Biochemist: The target is a heavy metal-associated domain-containing protein from Methanogenium: MPDGNNPKIHLPIKGMVCEGCVESVKKALESVEGVERAEVSLENNEAVVTYDPVHATKNTLRKAVQSAGYEVVD

The starting antibody Fv, numbered sequentially along each chain, is: VH: EVQLVESGGGLVQPGGSLRLSCAASGYTFSKSVIHWVRQAPGKGLEWIGGININDGSTIFSPKFKGRFTISADTSKNTAYLQMNSLRAEDTAVYYCARLSNKKGFDYWGQGTLVTVSS VL: DIQMTQSPSSLSASVGDRVTITCRASSSISDYFLHWYQQKPGKAPKLLIYSASSLQSGVPSRFSGSRSGTDFTLTISSLQPEDFATYYCQQSLSDWTFGQGTKVEIK

In silico complex, binder last:
Amino acid sequence: MPDGNNPKIHLPIKGMVCEGCVESVKKALESVEGVERAEVSLENNEAVVTYDPVHATKNTLRKAVQSAGYEVVD
Amino acid sequence: EVQLVESGGGLVQPGGSLRLSCAASGYTFSKSVIHWVRQAPGKGLEWIGGININDGSTIFSPKFKGRFTISADTSKNTAYLQMNSLRAEDTAVYYCARLSNKKGFDYWGQGTLVTVSS
Amino acid sequence: DIQMTQSPSSLSASVGDRVTITCRASSSISDYFLHWYQQKPGKAPKLLIYSASSLQSGVPSRFSGSRSGTDFTLTISSLQPEDFATYYCQQSLSDWTFGQGTKVEIK
């Protein structure tokens, strides 16, 4: 699998009102197998996730965000 | 230049209600998070709660949940703190502040005084 | 819940003195979540240092922040007349907890 060519996905997120919110989402996403990195933006209400699609899907990423207590907006 | 201006403070009787306003200018209000912090006379800073202006989500200190609500009107670039069932211990200067990621509260208003007295 | 215990609660110092204020977190937090504010009487707090050690724009270089374990330190290397104020630390990880403040007074 080409690690340096992993795709990025933008996940719009509702409910981030604090700096701890940003860190919780980041940690949850980066704990998913296949996630290379997660960049969470408070001002843009989103996470940009670089991931290996063999190991992770949009749905697994959404579930990680939900487990952290936040909602991915479709 | 970023500015936050609180208004709506004043004298109110115990059990009363009051709505404070936080008017914002100098930046894109809809892409911001505003928090309310109060300071009783001679005391330290106490966090109340906040709102993400973009999506309307709120968070509250458990101490204030149920008595205070936070809202915003993006057409007026203004956030609001609605305070109900006021008590003498709610007497304080109320500040609004903008949350900036990795910087905490980078801009504050000058505060508005609320006095709860019979 | 992360409590911030600030010490001392007040101190007296002379212009030119080196001043050190400590803020202890009840559990480990990242530098990212620790901020320092300066508040003068009758004025709003003003962001001084963010993310433990980064100076906010316009803050003089005599101010610095550092950390050792769960102890965060604000240092003023040479106190100036305009530095007599109350200083607050704040953690932003959860519940937005402020320290109780340290008042720096003229000796």

Structural biologist: Every structure and binding outcome we discuss is a computational prediction, not a measurement.

Biochemist: What happens with VH Asp55Tyr + VL His35Arg?

Structural biologist: The starting design has no reliable placement on the target, so I can't say what the original residues touch. The mutant ranks worse and is dropped. It isn't reliably placed either. Both side chains grow and the net charge becomes more positive, but no contacts show which change matters.

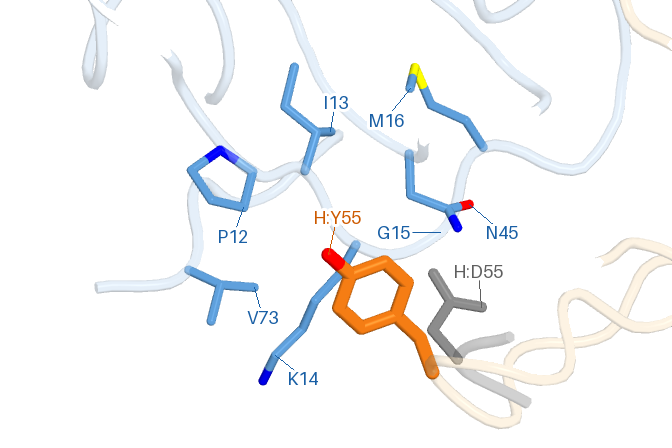
VH Asp55Tyr near target Lys14, Gly15 and Asn45, with the old side chain gray, the new one orange and target residues blue. These views use one predicted model apiece and draw its polar contacts as dashes; the text goes by what most predictions agree on, which may be fewer bonds.

Biochemist: How about VL Ile29Val + VL Leu93Tyr?

Structural biologist: Neither old residue has known partners, and the ranking is about unchanged, so the starting design stays. VL Tyr93 lies against target Gly20 and Glu23, while VL Val29 makes no consistent contact. The ring reaches the target, apparently without much benefit.

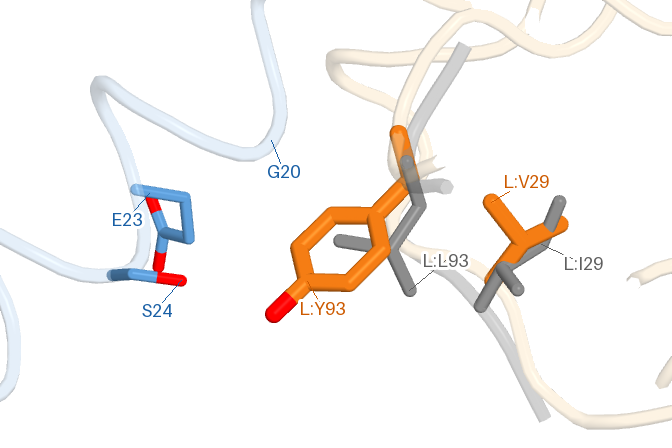
VL Ile29Val + VL Leu93Tyr, with target Gly20, Glu23 and Ser24.

Biochemist: And VH Gly104Thr, in CDR-H3?

Structural biologist: The glycine's contacts are uncertain. This substitution is predicted to impair binding, and the pose remains unresolved. Glycine allows backbone shapes that a branched threonine resists, so the loop may need that freedom.

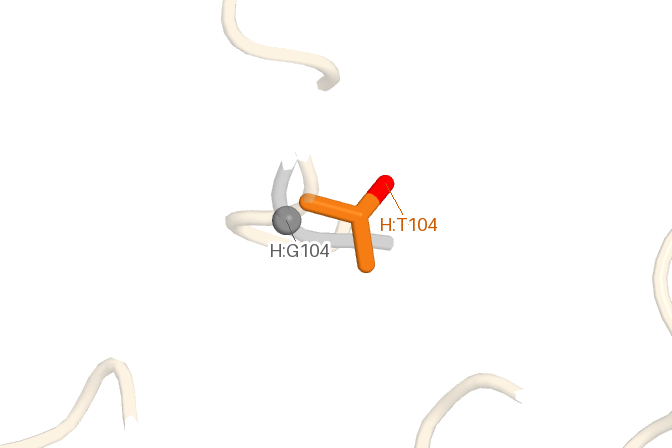
VH Gly104Thr, with the old binder overlaid on the new pose and no target residue near enough to draw.

Biochemist: What does VH Gly104Gln + VL Ser92Gly do?

Structural biologist: CDR-H3 loses a glycine and CDR-L3 gains one, at sites with no established contacts. The pair underperforms in silico and yields no dependable pose. That fits a preference for glycine at VH 104, though I can't separate the two substitutions.

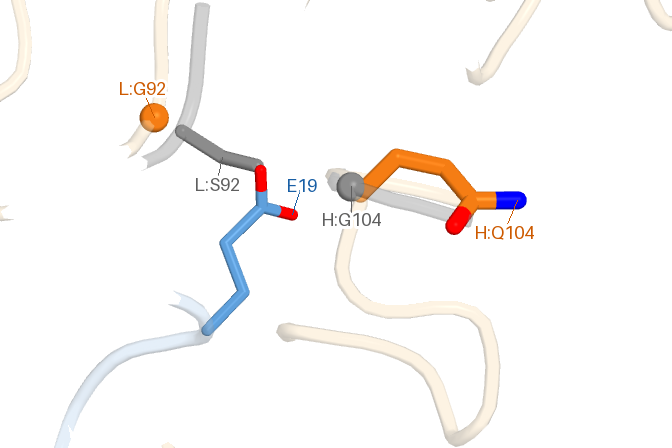
VH Gly104Gln + VL Ser92Gly, with target Glu19.

Biochemist: How does VH Asp55Ser + VL Phe33Tyr fare?

Structural biologist: I can't assign partners to either original residue, in CDR-H2 or CDR-L1. The result is a predicted loss. One site gives up a negative charge and the other gains a hydroxyl, but without a trustworthy complex the cause stays open.

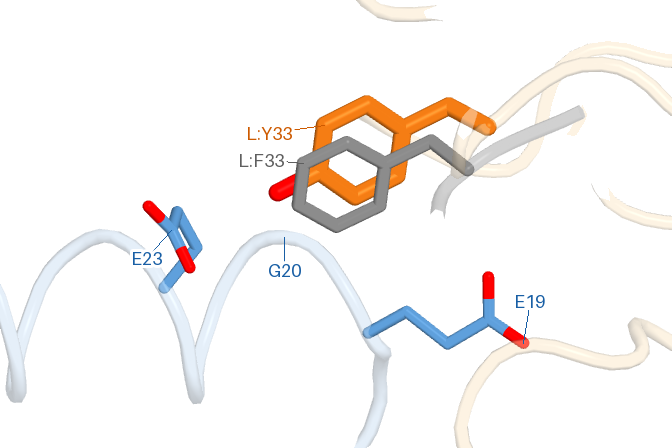
VL Phe33Tyr beside target Glu19, Gly20 and Glu23.

Biochemist: What about VH Asn101Val?

Structural biologist: What this CDR-H3 asparagine touches in the starting design is unclear. Predicted binding stays about level, and valine isn't kept. Exchanging a polar amide for a small hydrophobic group leaves the docking just as doubtful.

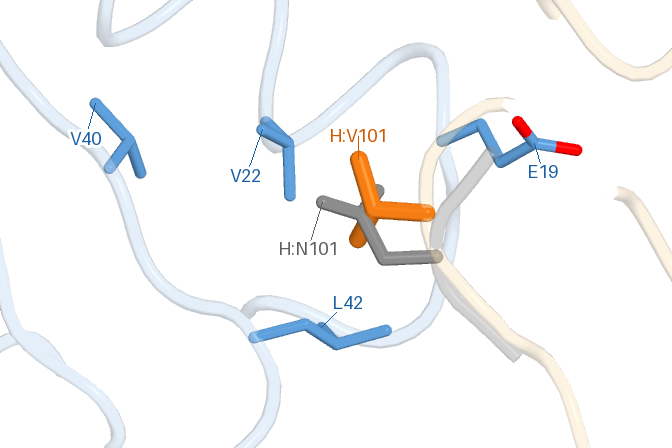
VH Asn101Val with target Glu19, Val22, Val40 and Leu42.

Biochemist: And VH Lys31Asn + VH Asn101Leu?

Structural biologist: Again there are no dependable starting contacts, and the mutant ranks about the same. VH Leu101 rests against target Glu19 and Val22, while VH Asn31 in CDR-H1 just brushes target Glu43. Leucine against valine is a reasonable hydrophobic match, yet the pair brings no clear advantage and is set aside.

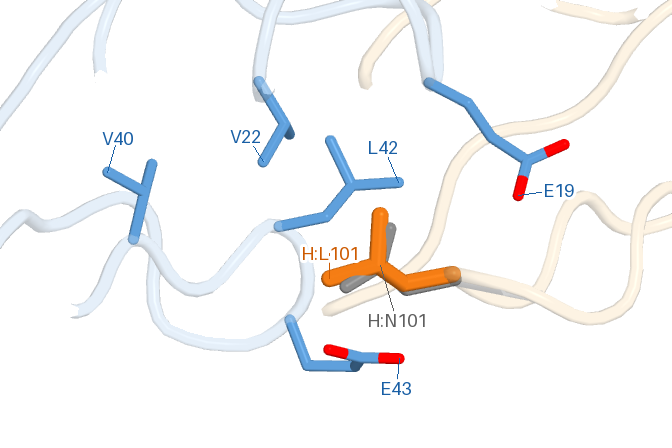
VH Asn101Leu with target Glu19, Val22, Leu42 and Glu43.

Biochemist: What comes of VH Asp55Thr + VH Gly104Glu?

Structural biologist: This moves a negative charge from CDR-H2 to CDR-H3, between sites whose partners are undetermined. The mutant is predicted to bind more weakly and has no settled orientation. Losing the aspartate, the glycine or both could be responsible.

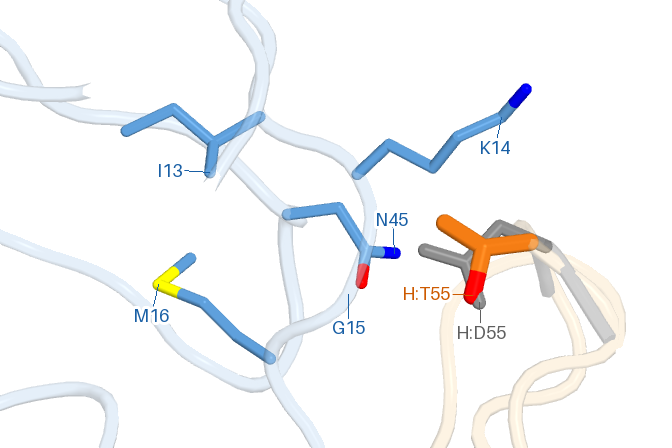
VH Asp55Thr near target Lys14, Gly15 and Asn45.

Biochemist: How about VH Asp55Leu + VL Ser92Ala?

Structural biologist: Two polar residues with unknown contacts become nonpolar. The mutant ranks worse, with no credible pose to explain why. Every mutant lacking VH Asp55 has now lost ground, which suggests it is useful, although each carries a second substitution.

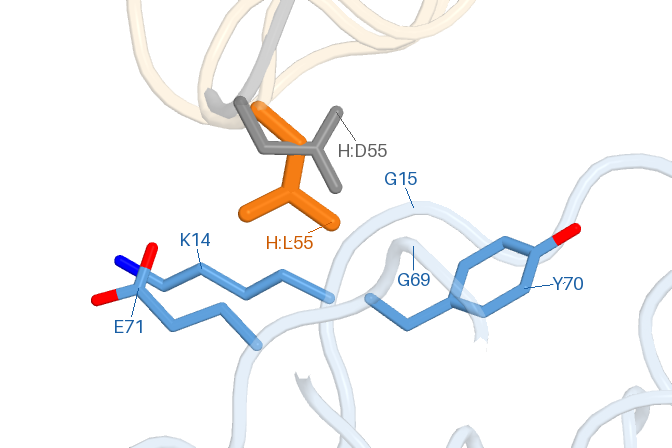
VH Asp55Leu near target Lys14, Gly15 and Tyr70, with the old binder overlaid on the new pose.

Biochemist: What does VH Ser100Tyr + VH Lys102Thr do?

Structural biologist: Both sit in CDR-H3, with no assignable contacts beforehand. Together they are predicted to impair binding, and placement stays uncertain. Added bulk or the lost positive charge might hurt, but that is conjecture.

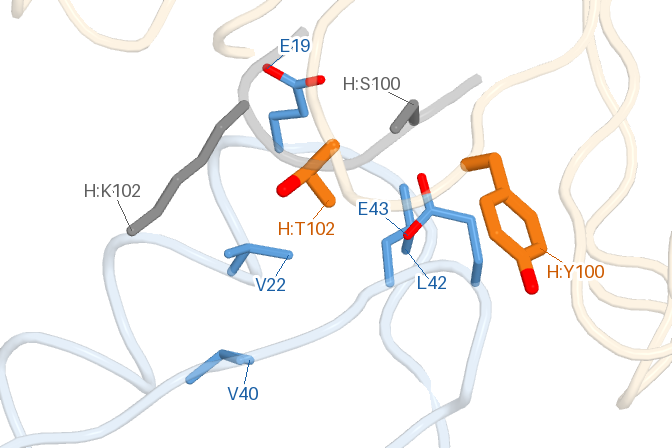
VH Ser100Tyr + VH Lys102Thr near target Glu19, Val22 and Glu43, with the old binder overlaid on the new pose.

Biochemist: And VH Asn54Phe + VL Leu93Val?

Structural biologist: The old partners of these CDR-H2 and CDR-L3 residues are likewise unknown. The mutant underperforms in silico, and its docking is too uncertain to offer a reason. The starting sequence remains the best design so far.

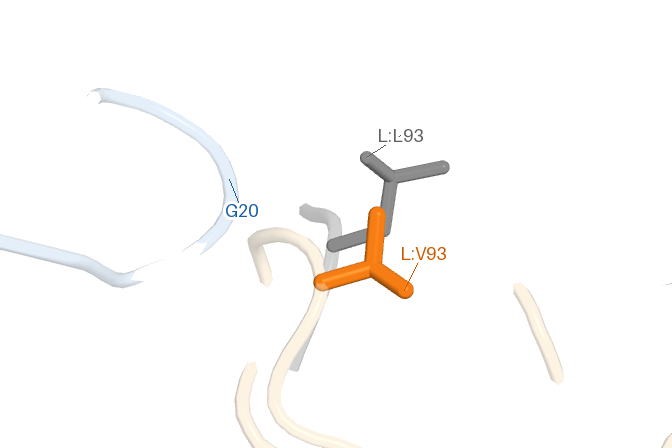
VL Leu93Val beside target Gly20.

Biochemist: What about VL Tyr32Asp + VL Ser92Gly?

Structural biologist: Neither original residue, in CDR-L1 or CDR-L3, has a defined contact. The pair gives a predicted gain and becomes the best design so far. VL Asp32 grazes target Glu19, and VL Gly92 lightly meets target Glu19 and Gly20. Such faint contacts explain little, especially with two acids near each other. Smaller residues may let the loops approach the target helix. Neither substitution earns the credit alone, and VL Ser92Gly also appears in the weaker-ranking pair with VH Gly104Gln.

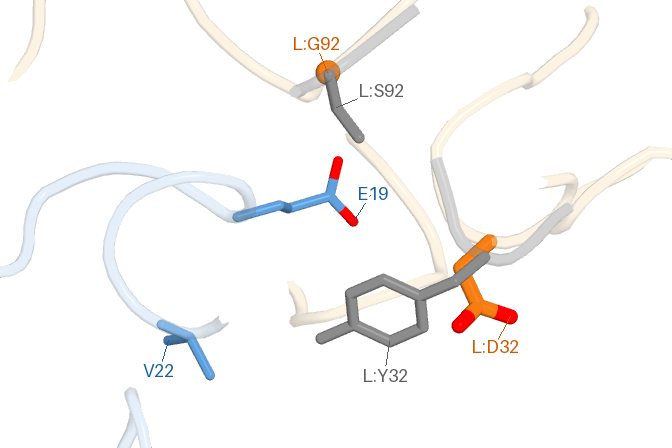
VL Tyr32Asp + VL Ser92Gly, with target Glu19 and Val22.

Biochemist: On that background, how does VL Leu34Phe + VL Trp96Ile fare?

Structural biologist: Beforehand, VL Trp96 in CDR-L3 sits against target Cys18, while VL Leu34 in CDR-L1 has no persistent target contact. The mutant ranks far better, and both substitutions carry forward. Neither new residue consistently touches the target, so direct contacts don't explain it. Perhaps removing the bulky tryptophan makes room around target Cys18, or the pair repacks the antibody beneath its loops.

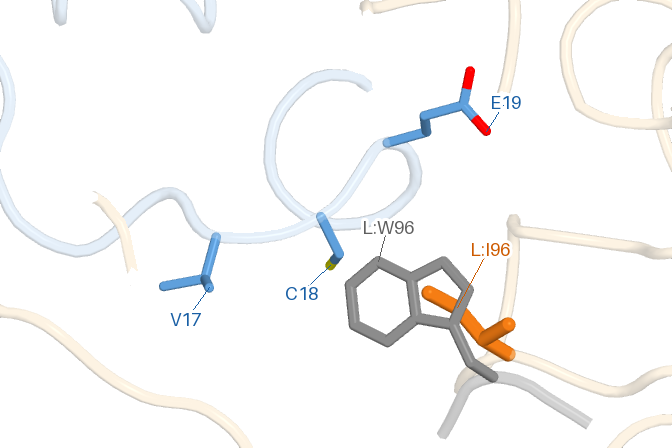
VL Trp96Ile with target Val17, Cys18 and Glu19.

Biochemist: What happens with VL Phe33Leu?

Structural biologist: This CDR-L1 phenylalanine leans on target Glu19 and Glu23. The mutant is predicted to bind more tightly and is now the best design so far. VL Leu33 contacts target Glu19 and Gly20. Elsewhere, VH Asp55 gains a hydrogen bond to target Asn45, and VL Leu93 loses its packing against target Glu23. Leucine probably fits more neatly where the target's glycine leaves the helix surface open, letting the wider interface settle.

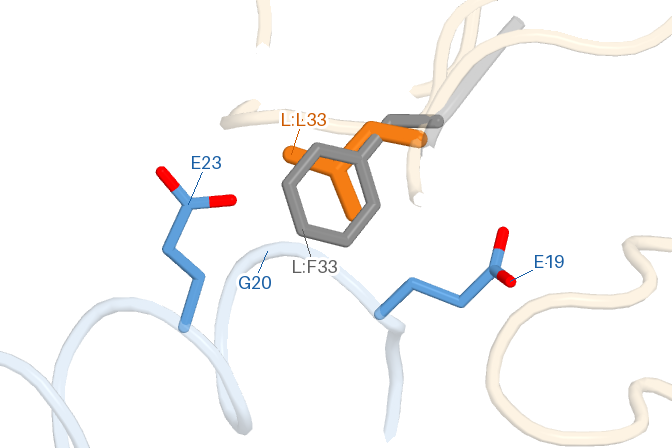
VL Phe33Leu beside target Glu19, Gly20 and Glu23.

Biochemist: And VH Asp55Gln?

Structural biologist: The aspartate lies against target Lys14 and hydrogen-bonds to target Asn45 and the backbone of target Gly15. Replacing it is a predicted loss, so it stays. Glutamine bonds to the backbone of target Ile13 and Gly15 and touches target Lys14 and Asn45, but the hydrogen bond to that asparagine disappears. VH Asn54 also loses its packing with target Asn45, as does VH Ser57 with target Gly15. A short acid seems to suit this spot beside a lysine, consistent with the earlier replacements.

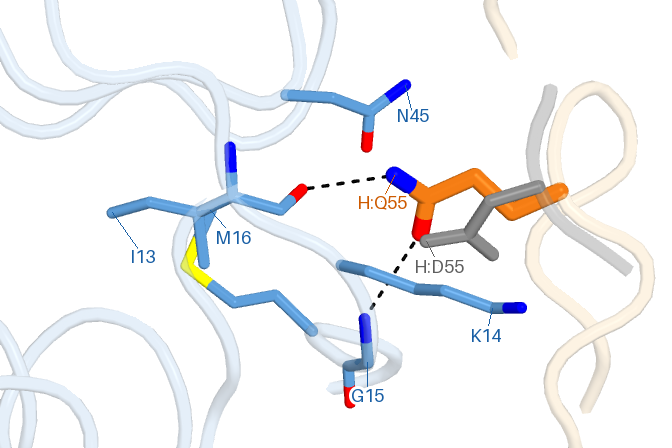
VH Asp55Gln with target Ile13, Lys14, Gly15 and Asn45.

Biochemist: How about VH Ile59Met?

Structural biologist: This CDR-H2 isoleucine rests on target Val17. Predicted binding is essentially unchanged, and isoleucine is retained. Methionine reaches both target Val17 and Cys18, but either hydrophobic side chain seems to cover the patch adequately.

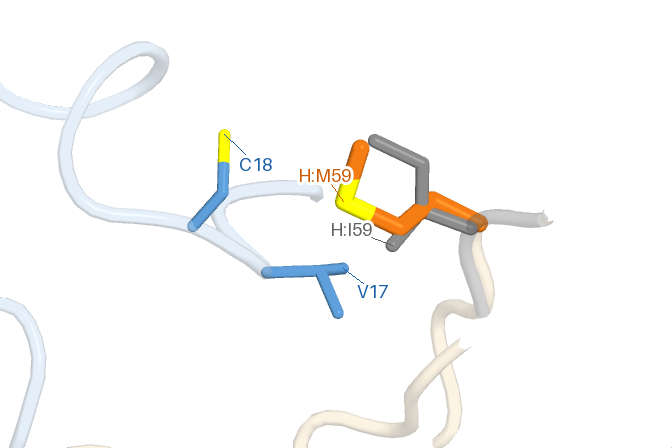
VH Ile59Met beside target Val17 and Cys18.

Biochemist: What does VL Ser54Asn + VL Leu93Tyr do?

Structural biologist: VL Ser54, in CDR-L2, has no stable target contact, and VL Leu93 only skims target Cys18, Gly20 and Glu23. The mutant ranks about level and isn't adopted. VL Asn54 finds no regular partner, while VL Tyr93 hydrogen-bonds to target Glu23. That bond may merely replace ones both groups would make with water.

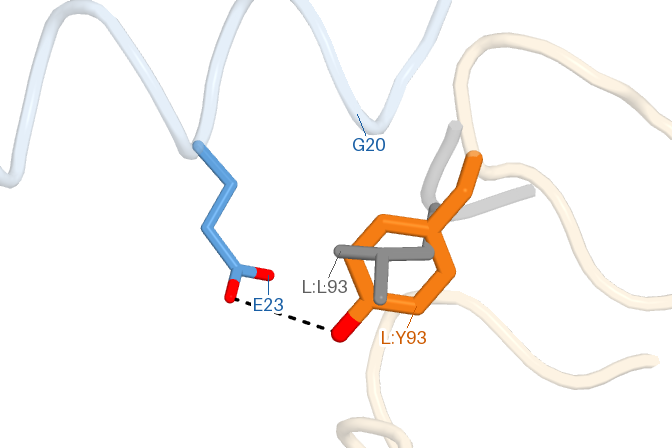
VL Leu93Tyr with target Gly20 and Glu23.

Biochemist: And VL Leu33Phe + VL Leu93Tyr?

Structural biologist: VL Leu33 nestles against target Glu19 and Gly20, and VL Leu93 has those same light contacts. The pair produces a large predicted loss and is discarded. VL Phe33 returns to target Glu19 and Glu23, while VL Tyr93 also presses on target Glu23 and forms a backbone-to-backbone hydrogen bond with target Gly20. VH Asp55 loses its bond to target Asn45. Undoing the favorable leucine probably explains part of this, and two rings crowding one glutamate may add to it, since tyrosine seems tolerated in its other pairings.

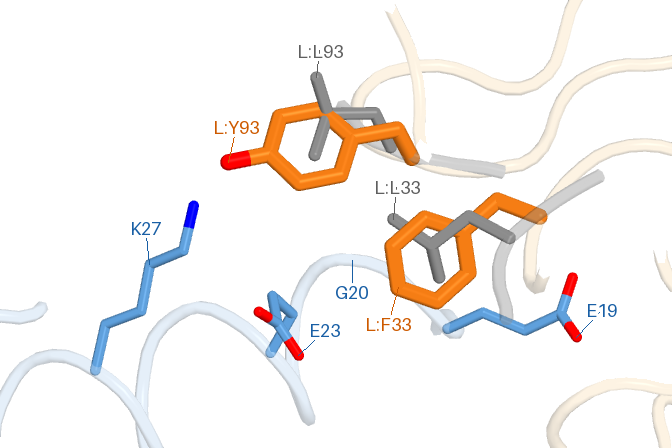
VL Leu33Phe + VL Leu93Tyr, with target Glu19, Gly20, Glu23 and Lys27.

Biochemist: Which design is best overall?

Structural biologist: The one carrying VL Tyr32Asp + VL Phe33Leu + VL Leu34Phe + VL Ser92Gly + VL Trp96Ile, with VH unchanged. It ranks far better than the start and has a confidently predicted interface: VH: EVQLVESGGGLVQPGGSLRLSCAASGYTFSKSVIHWVRQAPGKGLEWIGGININDGSTIFSPKFKGRFTISADTSKNTAYLQMNSLRAEDTAVYYCARLSNKKGFDYWGQGTLVTVSS VL: DIQMTQSPSSLSASVGDRVTITCRASSSISDDLFHWYQQKPGKAPKLLIYSASSLQSGVPSRFSGSRSGTDFTLTISSLQPEDFATYYCQQGLSDITFGQGTKVEIK

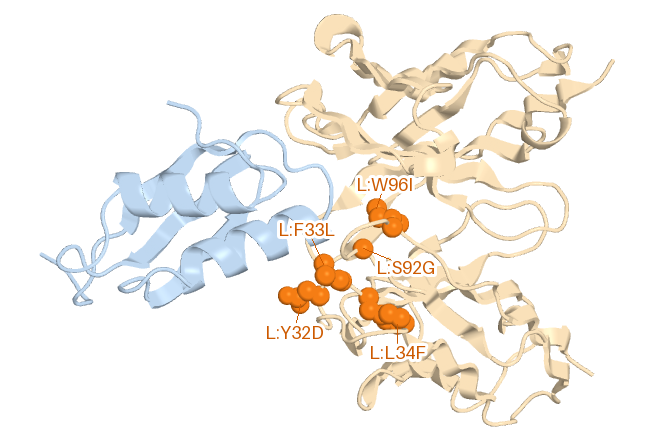
The whole final complex, with the target pale blue, the binder pale orange and side chains that differ from the start as orange spheres.

Biochemist: So what does this target want from a binder?

Structural biologist: The predictions favor surrounding target Glu19 with hydrogen bonds, from VL His35 and the backbones of VH Lys102, Lys103 and Gly104. Beside that, they favor hydrophobic cover: VH Val33 and Ile59 on target Val17, and VH Leu99 on target Cys18 and Leu42. VH Asn101 lies against target Val22 and Leu42. Polar side chains secure the target's loops, with VH His35 and Asn52 bonding to the backbone of target Val17 and Met16 respectively, VH Lys31 to target Asn44, and the short, acidic VH Asp55 to target Gly15 and Asn45.

In VL, they favor leucine over phenylalanine at 33, phenylalanine at 34 together with isoleucine at 96, and aspartate at 32 together with glycine at 92, whose backbone bonds to target Gly20. They argue against replacing VH Asp55 or VH Gly104, and against pairing aromatic rings at VL 33 and 93 in this design. Extra contacts from VH 59 or VL 93 bring no clear predicted gain, so a close overall fit appears to matter more than reaching additional target residues.